# Fitting a nanobody to endonuclease III

How can a binder grip a surface that mixes oily side chains, charged ones and exposed backbone? Each calls for different chemistry, and any polar group that gets buried needs a partner to replace the water it loses. This site on endonuclease III, a DNA repair enzyme from Spirochaetaceae, poses that problem across helices and loops. All structures and outcomes here are computed predictions, and none is a laboratory measurement.

The target sequence: MVTSILNLEYPDRKPLLNYNNPFELLIAVILSAQTTDAGVNKVTPELFKRYPGPSELAAAEQNDVEAIIHSTGFYRVKAANIIKTAAALQDRGDNSLPNTMKELTSLPGVGRKTANVILYHIFDQPAIIVDTHFKRVSKRLGFTKFTEPEKIEKQLSRAIPKEIQSDFSMTINLHGRKYCFARKPDCSGCPLKDLCPSVQI

The starting binder, a 116-residue nanobody: QVQLVESGGGLVQPRGSLRLSCAASGFDFSDAIMSWYRQAPGKEREMVSTIMKGGVPLNYSDSVKGRFTISRDNAKNTVYLHMNSLKPEDTAVYYCNAVYGDGQPWGQGTQVTVSS

The two are predicted to dock like this:
Amino acid sequence: MVTSILNLEYPDRKPLLNYNNPFELLIAVILSAQTTDAGVNKVTPELFKRYPGPSELAAAEQNDVEAIIHSTGFYRVKAANIIKTAAALQDRGDNSLPNTMKELTSLPGVGRKTANVILYHIFDQPAIIVDTHFKRVSKRLGFTKFTEPEKIEKQLSRAIPKEIQSDFSMTINLHGRKYCFARKPDCSGCPLKDLCPSVQI
Amino acid sequence: QVQLVESGGGLVQPRGSLRLSCAASGFDFSDAIMSWYRQAPGKEREMVSTIMKGGVPLNYSDSVKGRFTISRDNAKNTVYLHMNSLKPEDTAVYYCNAVYGDGQPWGQGTQVTVSS
């Protein structure tokens, strides 16, 4: 019921970040920390034209990378992280991405959210991806009482069937962006309004 | 002592109906997300349906949509699976599962056999 409504409302569940390969997705998600997907998409065309793979980015001068990504904010730390992450991927010898949470989170600038995005979109693994939108909506719908992202992820990874976890994560996130706003949620237009315990009309 | 006890299984003819029950004890049932799973001989356990704390169905597998209905009665600490239009392919052991706080108990299972 809930998943059917959400899947119908949000048929396109692809990442909002632009990328052509797994390396580009990883770098784009690192850059998206504390900025918009649209803001990242403005800088990634030039970044990936100049540094199309791990070898090129690992060898980059930090000041040159900073100049390209300046508008994303936190650009000194982000530049250092993506250069070091590219170097770590180069050292693997095949330039493939790691496919485990432990290996991914060992990369500079990669937390659990970033790792789950990669595991889902690149490796088709079930994932509960917790960001501020997912946290708000899942709490309002009554799926969780936790506020800590890692506790929410652990609880819902056990409770939500693996087959639907990735679509559930993405549709809940999109729902928070379209209807279930942090301030003045659009409950009157919400496709879940008849089911939601938190409805405000 | 946490327990989930399934009942209501049995032998049924094709296009017949059954109602499975899962009685819960030893934890706060009203705070649990409840699911039905099934396992046919030689196959992996698969999800059938999941129901939220407030009694709203979260999901049904594609193979049972329109035929099965999950429900719960928090006053009786029981989750149900109403199975209609049964097919031989529905033959399996049906398991109840709960997720609450730190716990994820499973029931022992109840056999459903749909004769061909």

Numbering runs sequentially along each chain and follows no antibody scheme. At the start, the binder's CDR1 loop meets target K145 and A159, CDR2 lies against the target's N-terminus and F143, and CDR3 reaches target R158. Each candidate makes substitutions in the baseline, the best binder so far.

## Candidate 1

Should we expect M52→L, K53→A and G103→K together to boost binding? Yes, a large boost is predicted.

In CDR2, L52 keeps methionine's contact with target F143 but lets go of target V2. A53, like the lysine it replaces, only grazes the target loop around G142. In CDR3, K103 finds no lasting partner. Elsewhere, binder S30 gains a hydrogen bond to target K145, and binder D31 and I33 engage target Q155, while binder L58 and N59 lose some packing. Removing a lysine near that loop may let the binder settle better, but no substitution can be credited alone. All three enter the baseline.

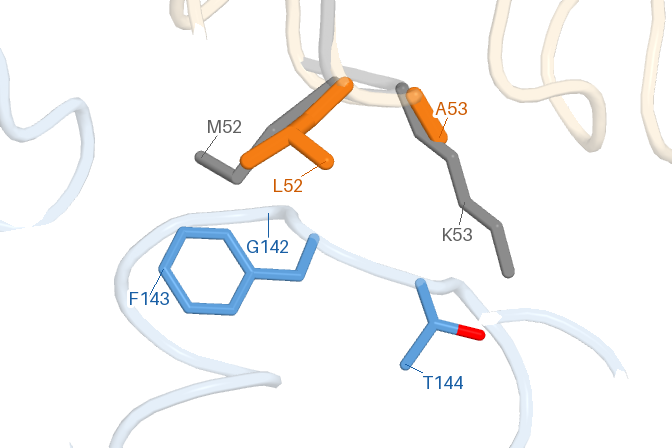
K53→A and M52→L beside target G142, F143 and T144, with the old binder laid onto the new pose, old side chains gray, new ones orange and target residues blue. Throughout, dashed lines are the polar contacts of just the one model drawn; the text counts only contacts that most of the models share.

## Candidate 2

Would S30→R, N59→I and V99→A help or hurt the interaction? They are predicted to hurt, so the baseline stands.

R30 in CDR1 loses serine's hydrogen bond and puts a positive charge near target K145. A99 in CDR3 keeps its backbone bond to target Q155 but no longer rests against that residue. I59 gains a hydrophobic contact with target I164, yet binder G54 and P57 lose their backbone bonds. The losses apparently outweigh the gains.

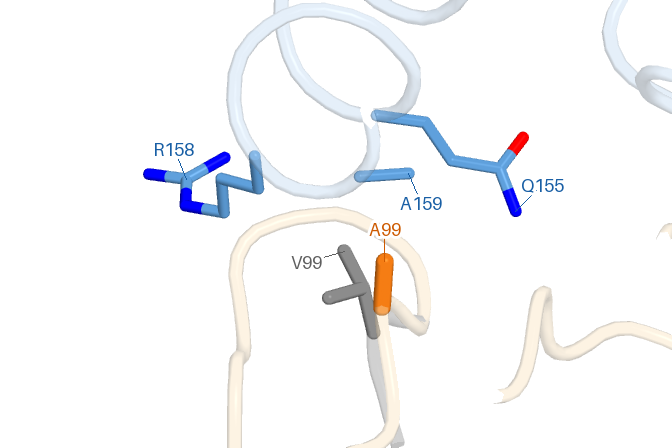
V99→A beside target Q155, R158 and A159.

## Candidate 3

Does the D31→G variant bind more tightly or more loosely than the baseline? More tightly, the prediction says.

This CDR1 aspartate forms a salt bridge with target K145. Glycine gives that up and keeps only the backbone hydrogen bond to target Q155, so the contacts alone do not explain the gain. An exposed salt bridge may barely repay the cost of shedding water, and glycine may ease the loop's geometry. G31 joins the baseline.

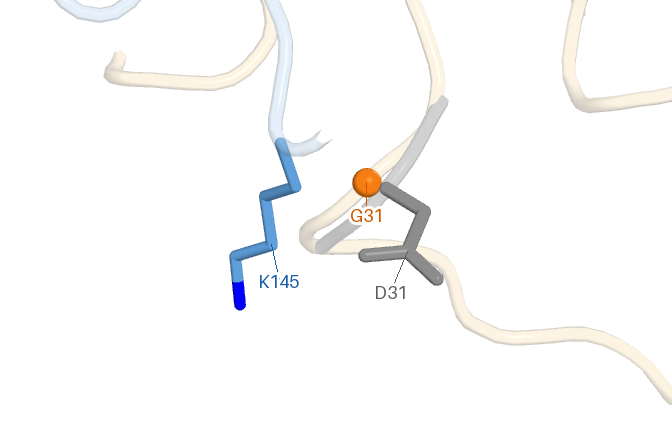
D31→G beside target K145.

## Candidate 4

Is L58→P likely to strengthen binding? No, expect a steep decline.

L58 in CDR2 makes backbone hydrogen bonds with target M1, V2 and T3, while its side chain nestles against target T3, I160 and F168. With proline, the model cannot place the binder reliably. Proline lacks a backbone NH and has little of leucine's reach, so it probably undermines both roles. L58 stays.

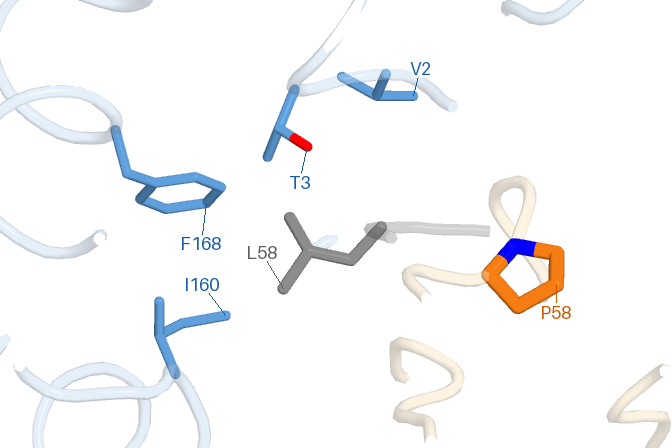
L58→P beside target V2, T3, I160 and F168.

## Candidate 5

Would restoring methionine through L52→M help or hurt? Neither, really, in the prediction.

Both side chains lie against target F143, which seems content with either flexible hydrophobic partner. This suggests that the first candidate's gain owes little to position 52. The baseline keeps leucine.

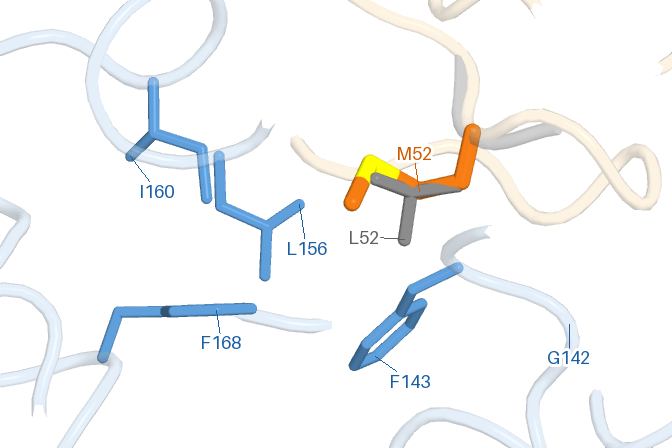
L52→M among target G142, F143, L156, I160 and F168.

## Candidate 6

Do T50→V, L52→Q and Y100→S make the grip tighter or looser? Much looser, according to the model, and they are dropped.

V50 in CDR2 gains contact with target P161, and Q52 hydrogen-bonds to the backbone of target L141. S100 in CDR3 stays peripheral, like the tyrosine. However, binder A53 loses its backbone bond to target F143, and binder P57 and L58 lose theirs to target V2. A polar glutamine in an oily spot may shift CDR2, though its effect is not isolated.

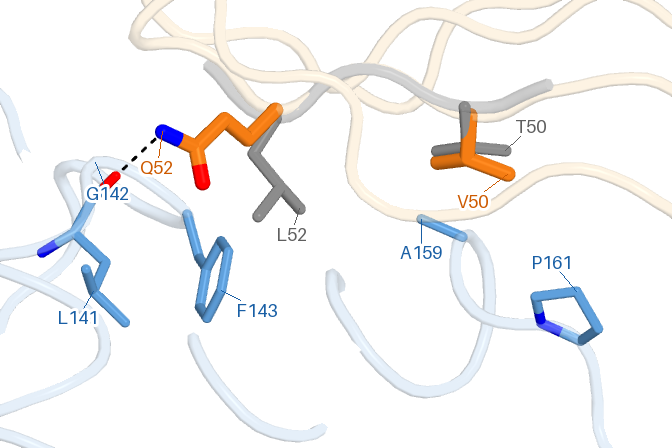
L52→Q and T50→V beside target L141, G142, F143, A159 and P161.

## Candidate 7

Should we expect a boost from A32→G? No, expect essentially no change.

Either residue at this CDR1 position only brushes target Q155, so the methyl group appears to add little. A new contact between binder V56 and target V2 brings no evident benefit. The baseline keeps alanine.

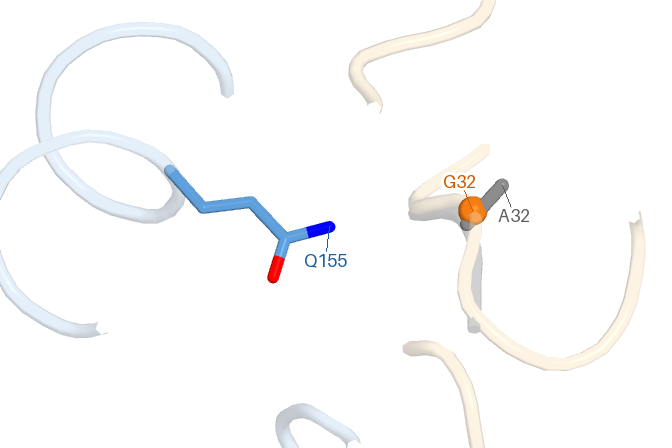
A32→G beside target Q155.

## Candidate 8

Would A32→Y help or hurt? It is predicted to hurt badly, and A32 stays.

Alanine sits at the fringe of target Q155, whereas the tyrosine variant has no dependable docking arrangement. Since glycine is tolerated, the likely trouble is bulk: a ring may crowd either the target or the binder's own loop.

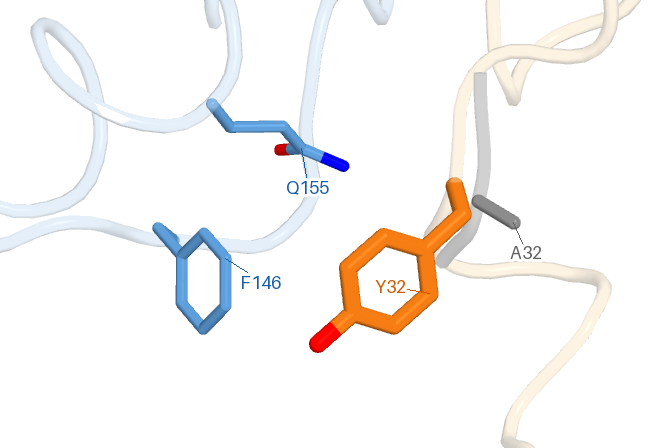
A32→Y near target F146 and Q155, with the variant laid onto the earlier design's pose.

## Candidate 9

With T50→S, L58→E and D102→N, is binding tighter or looser? Far looser in the prediction, so none is kept.

No trustworthy complex emerges, which leaves only the old contacts to reason from. T50 scarcely reaches target A159. E58 would bring a charge to hydrophobic target I160 and F168, and N102 in CDR3 removes the charge that pairs with target R158. Either of those changes could be costly.

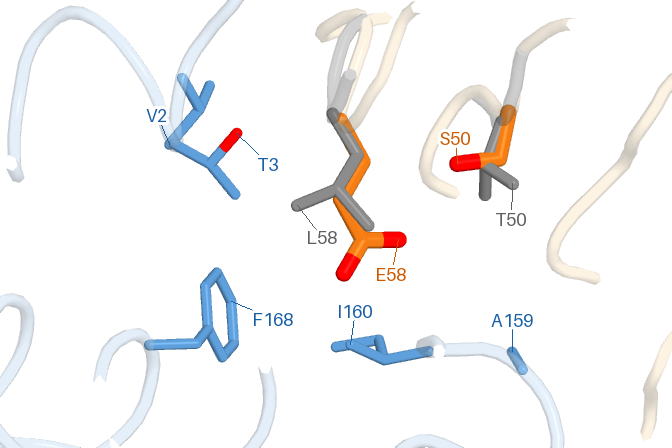
L58→E and T50→S near target V2, T3, A159, I160 and F168, with the variant laid onto the earlier design's pose.

## Candidate 10

Are A53→L, G54→T and V56→Y likely to improve binding? No, a large decline is expected, and the baseline holds.

In the baseline, binder A53 bonds backbone to backbone with target G142 and F143, and binder G54 with target G142. L53 trades those bonds for side-chain contact, while T54 only skims the loop. Y56 reaches target L195, but binder L58 loses its backbone bonds to target M1 and V2. The added bulk plausibly holds the two backbones apart.

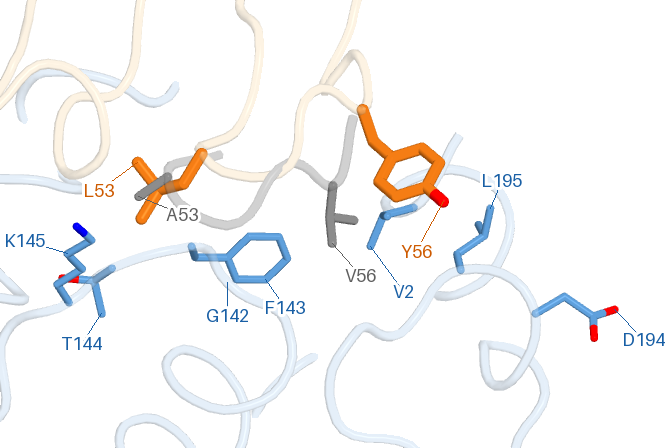
A53→L and V56→Y near target V2, G142, F143, T144, K145, D194 and L195.

## Candidate 11

Would S30→T, G31→A and G54→R help or hurt? The model has them hurting considerably, so they are set aside.

T30 preserves the hydrogen bond to target K145. A31 touches that lysine but loses the backbone bond to target Q155. R54 leans on target G142 and P197 and hydrogen-bonds to target S198, yet its own backbone bond to G142 disappears, as does that of binder A53 to target F143. New side-chain contacts seem a poor exchange for backbone pairing.

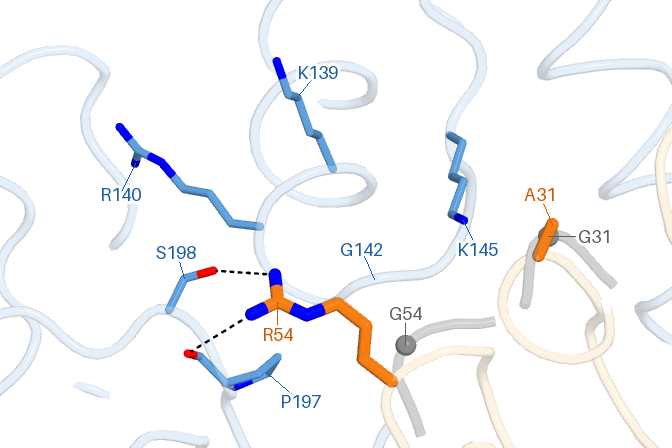
G54→R and G31→A near target K139, R140, G142, K145, P197 and S198.

## Candidate 12

Does a binder carrying G31→L, L58→F and Y100→F hold on more tightly or more loosely? Much more loosely, by prediction, and it is discarded.

F58 retains leucine's hydrophobic partners and adds target I164, but loses the backbone bonds to the target's N-terminus. L31 contacts target K145 instead of bonding to target Q155, while F100 stays marginal. Binder S30 and A53 also lose hydrogen bonds. Larger side chains may again be displacing the backbone, though the blame cannot be divided.

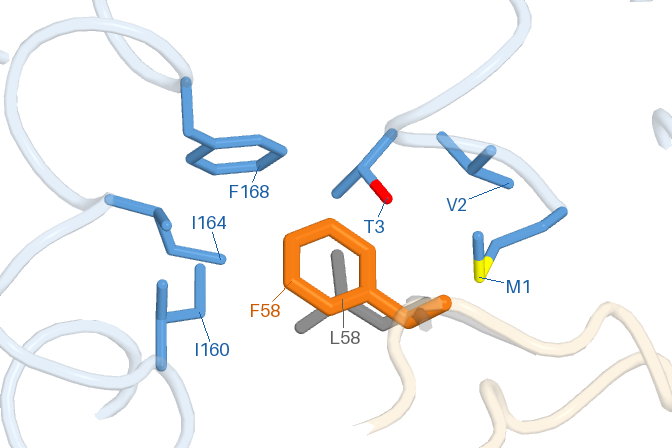
L58→F among target M1, V2, T3, I160, I164 and F168.

## Candidate 13

Should we expect S30→Y, I33→V and D102→I to boost binding? No, a sharp drop is predicted, and the baseline is unchanged.

The model settles on no convincing placement. Each substitution alters a working contact: Y30 replaces the small hydroxyl partner of target K145, V33 shortens the side chain against target Q155 and A159, and I102 cannot form a salt bridge with target R158. Any of them could contribute.

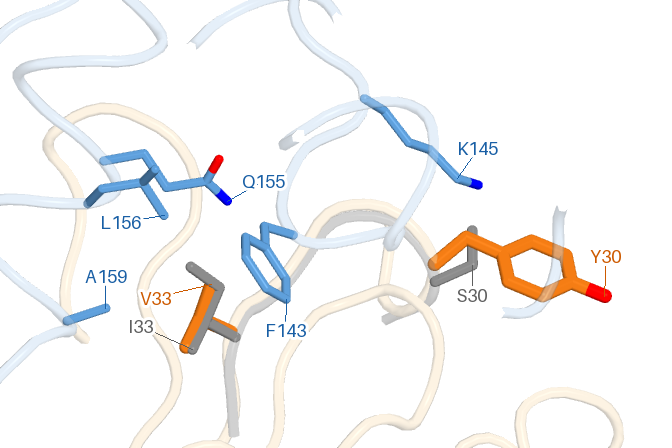
I33→V and S30→Y near target F143, K145, Q155, L156 and A159.

## Candidate 14

Would I33→L help or hurt? It hurts greatly in the prediction, so isoleucine stays.

I33 in CDR1 fits against target Q155 and A159. Leucine has the same atoms but branches one carbon farther from the backbone, and with it the binder's position becomes uncertain. Shape, beyond mere hydrophobicity, seems to matter here, whether for the interface or for the loop's own conformation.

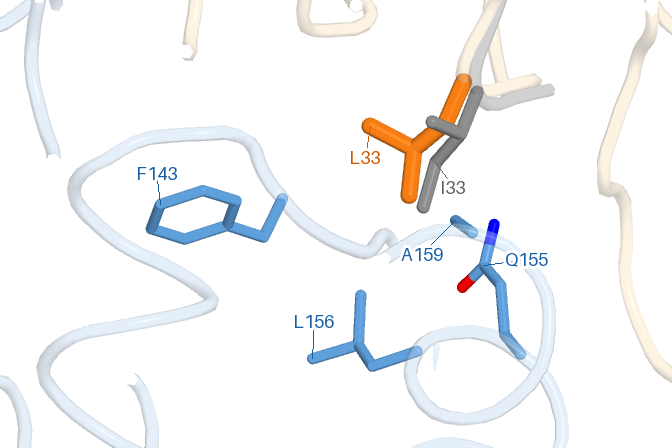
I33→L near target F143, Q155, L156 and A159.

## Candidate 15

Do G54→L, L58→Y and N59→Y give tighter or looser binding? Far looser is the forecast, and all are rejected.

No reliable pose is found. N59 has only glancing contacts to lose, but G54 and L58 tie CDR2 to target G142 and the N-terminus. Enlarging all three residues probably obstructs that close approach.

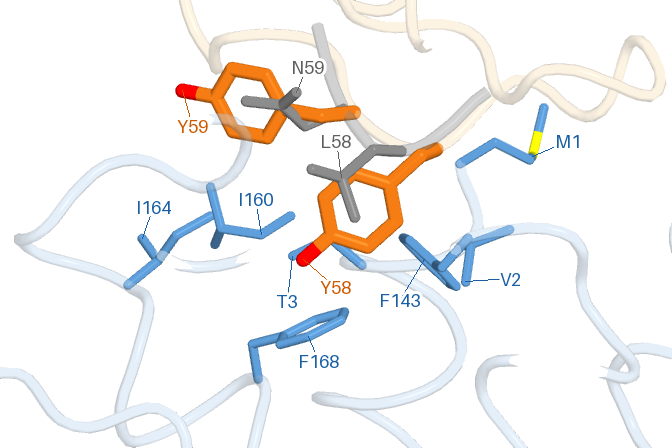
L58→Y and N59→Y near target M1, V2, T3, F143, I160, I164 and F168.

## Candidate 16

Is Y100→N likely to boost binding? No, expect about the same.

Tyrosine and asparagine both just skirt target F146 and Q155. The aromatic ring apparently does little at this edge of the interface. The baseline keeps Y100.

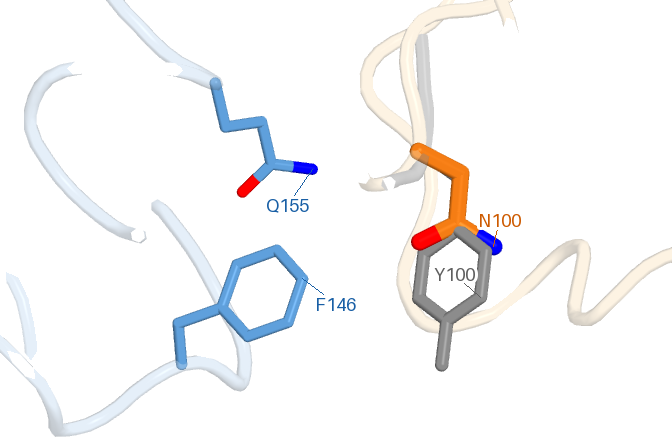
Y100→N beside target F146 and Q155.

## Candidate 17

Would G54→L, P57→F and Q104→Y help or hurt? They are predicted to hurt severely and are not adopted.

In the baseline, binder G54 and P57 make backbone bonds with target G142 and V2, and Q104 in CDR3 lies along target R158. The variant cannot be docked with confidence. Replacing both a glycine and a proline may reshape CDR2, although Y104 could share the blame.

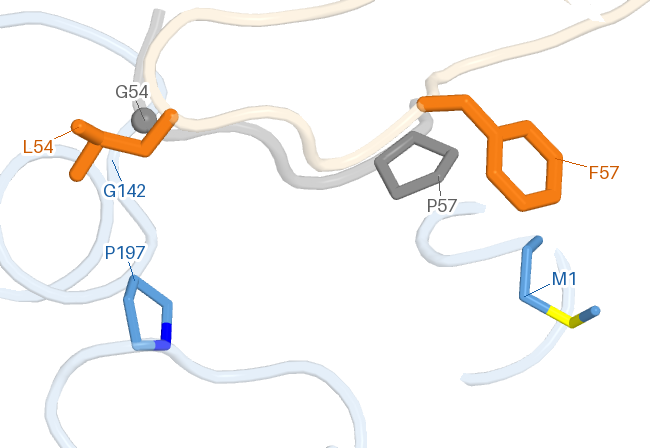
P57→F and G54→L near target M1, G142 and P197.

## What the target asks of a binder

The best design is candidate 3, carrying D31→G, M52→L, K53→A and G103→K. Its predicted binding is far better than that of the start, with moderate confidence in the modelled interface.

Its sequence: QVQLVESGGGLVQPRGSLRLSCAASGFDFSGAIMSWYRQAPGKEREMVSTILAGGVPLNYSDSVKGRFTISRDNAKNTVYLHMNSLKPEDTAVYYCNAVYGDKQPWGQGTQVTVSS

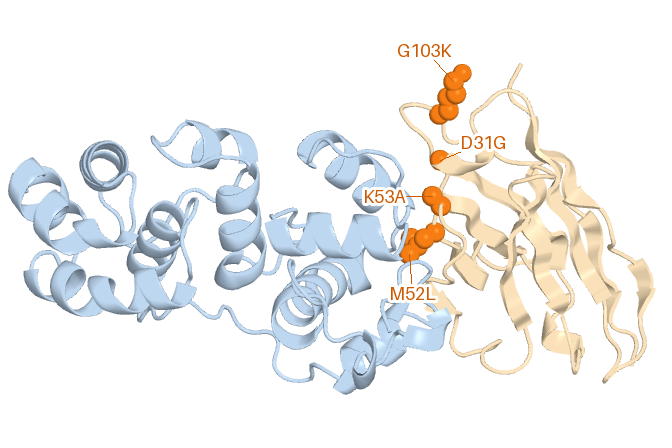
The final complex, with the target pale blue, the binder pale orange and side chains that differ from the start as orange spheres.

The predictions favor close backbone pairing through CDR2. Small binder residues, A53 and G54, meet target G142 and F143, while P57 and L58 pair with the target's N-terminus. Leucine at 58 also covers target I160 and F168, and either leucine or methionine at 52 suits target F143.

In the binder's CDR1, they favor glycine at 31, a small residue at 32 and specifically isoleucine at 33, against target Q155 and A159. The hydroxyl of binder S30 serves target K145. In CDR3, V99 lies against target Q155, R158 and A159, and acidic D102 pairs with target R158, although S30, V99 and D102 are never varied alone. Binder position 100 looks more forgiving.

The clearest things to avoid in the binder are proline at 58, tyrosine at 32 and leucine at 33. The combined substitutions also argue against bulk at 31, 53 and 54, a charge or ring at 58, and any new side-chain contact that comes at the price of backbone hydrogen bonds.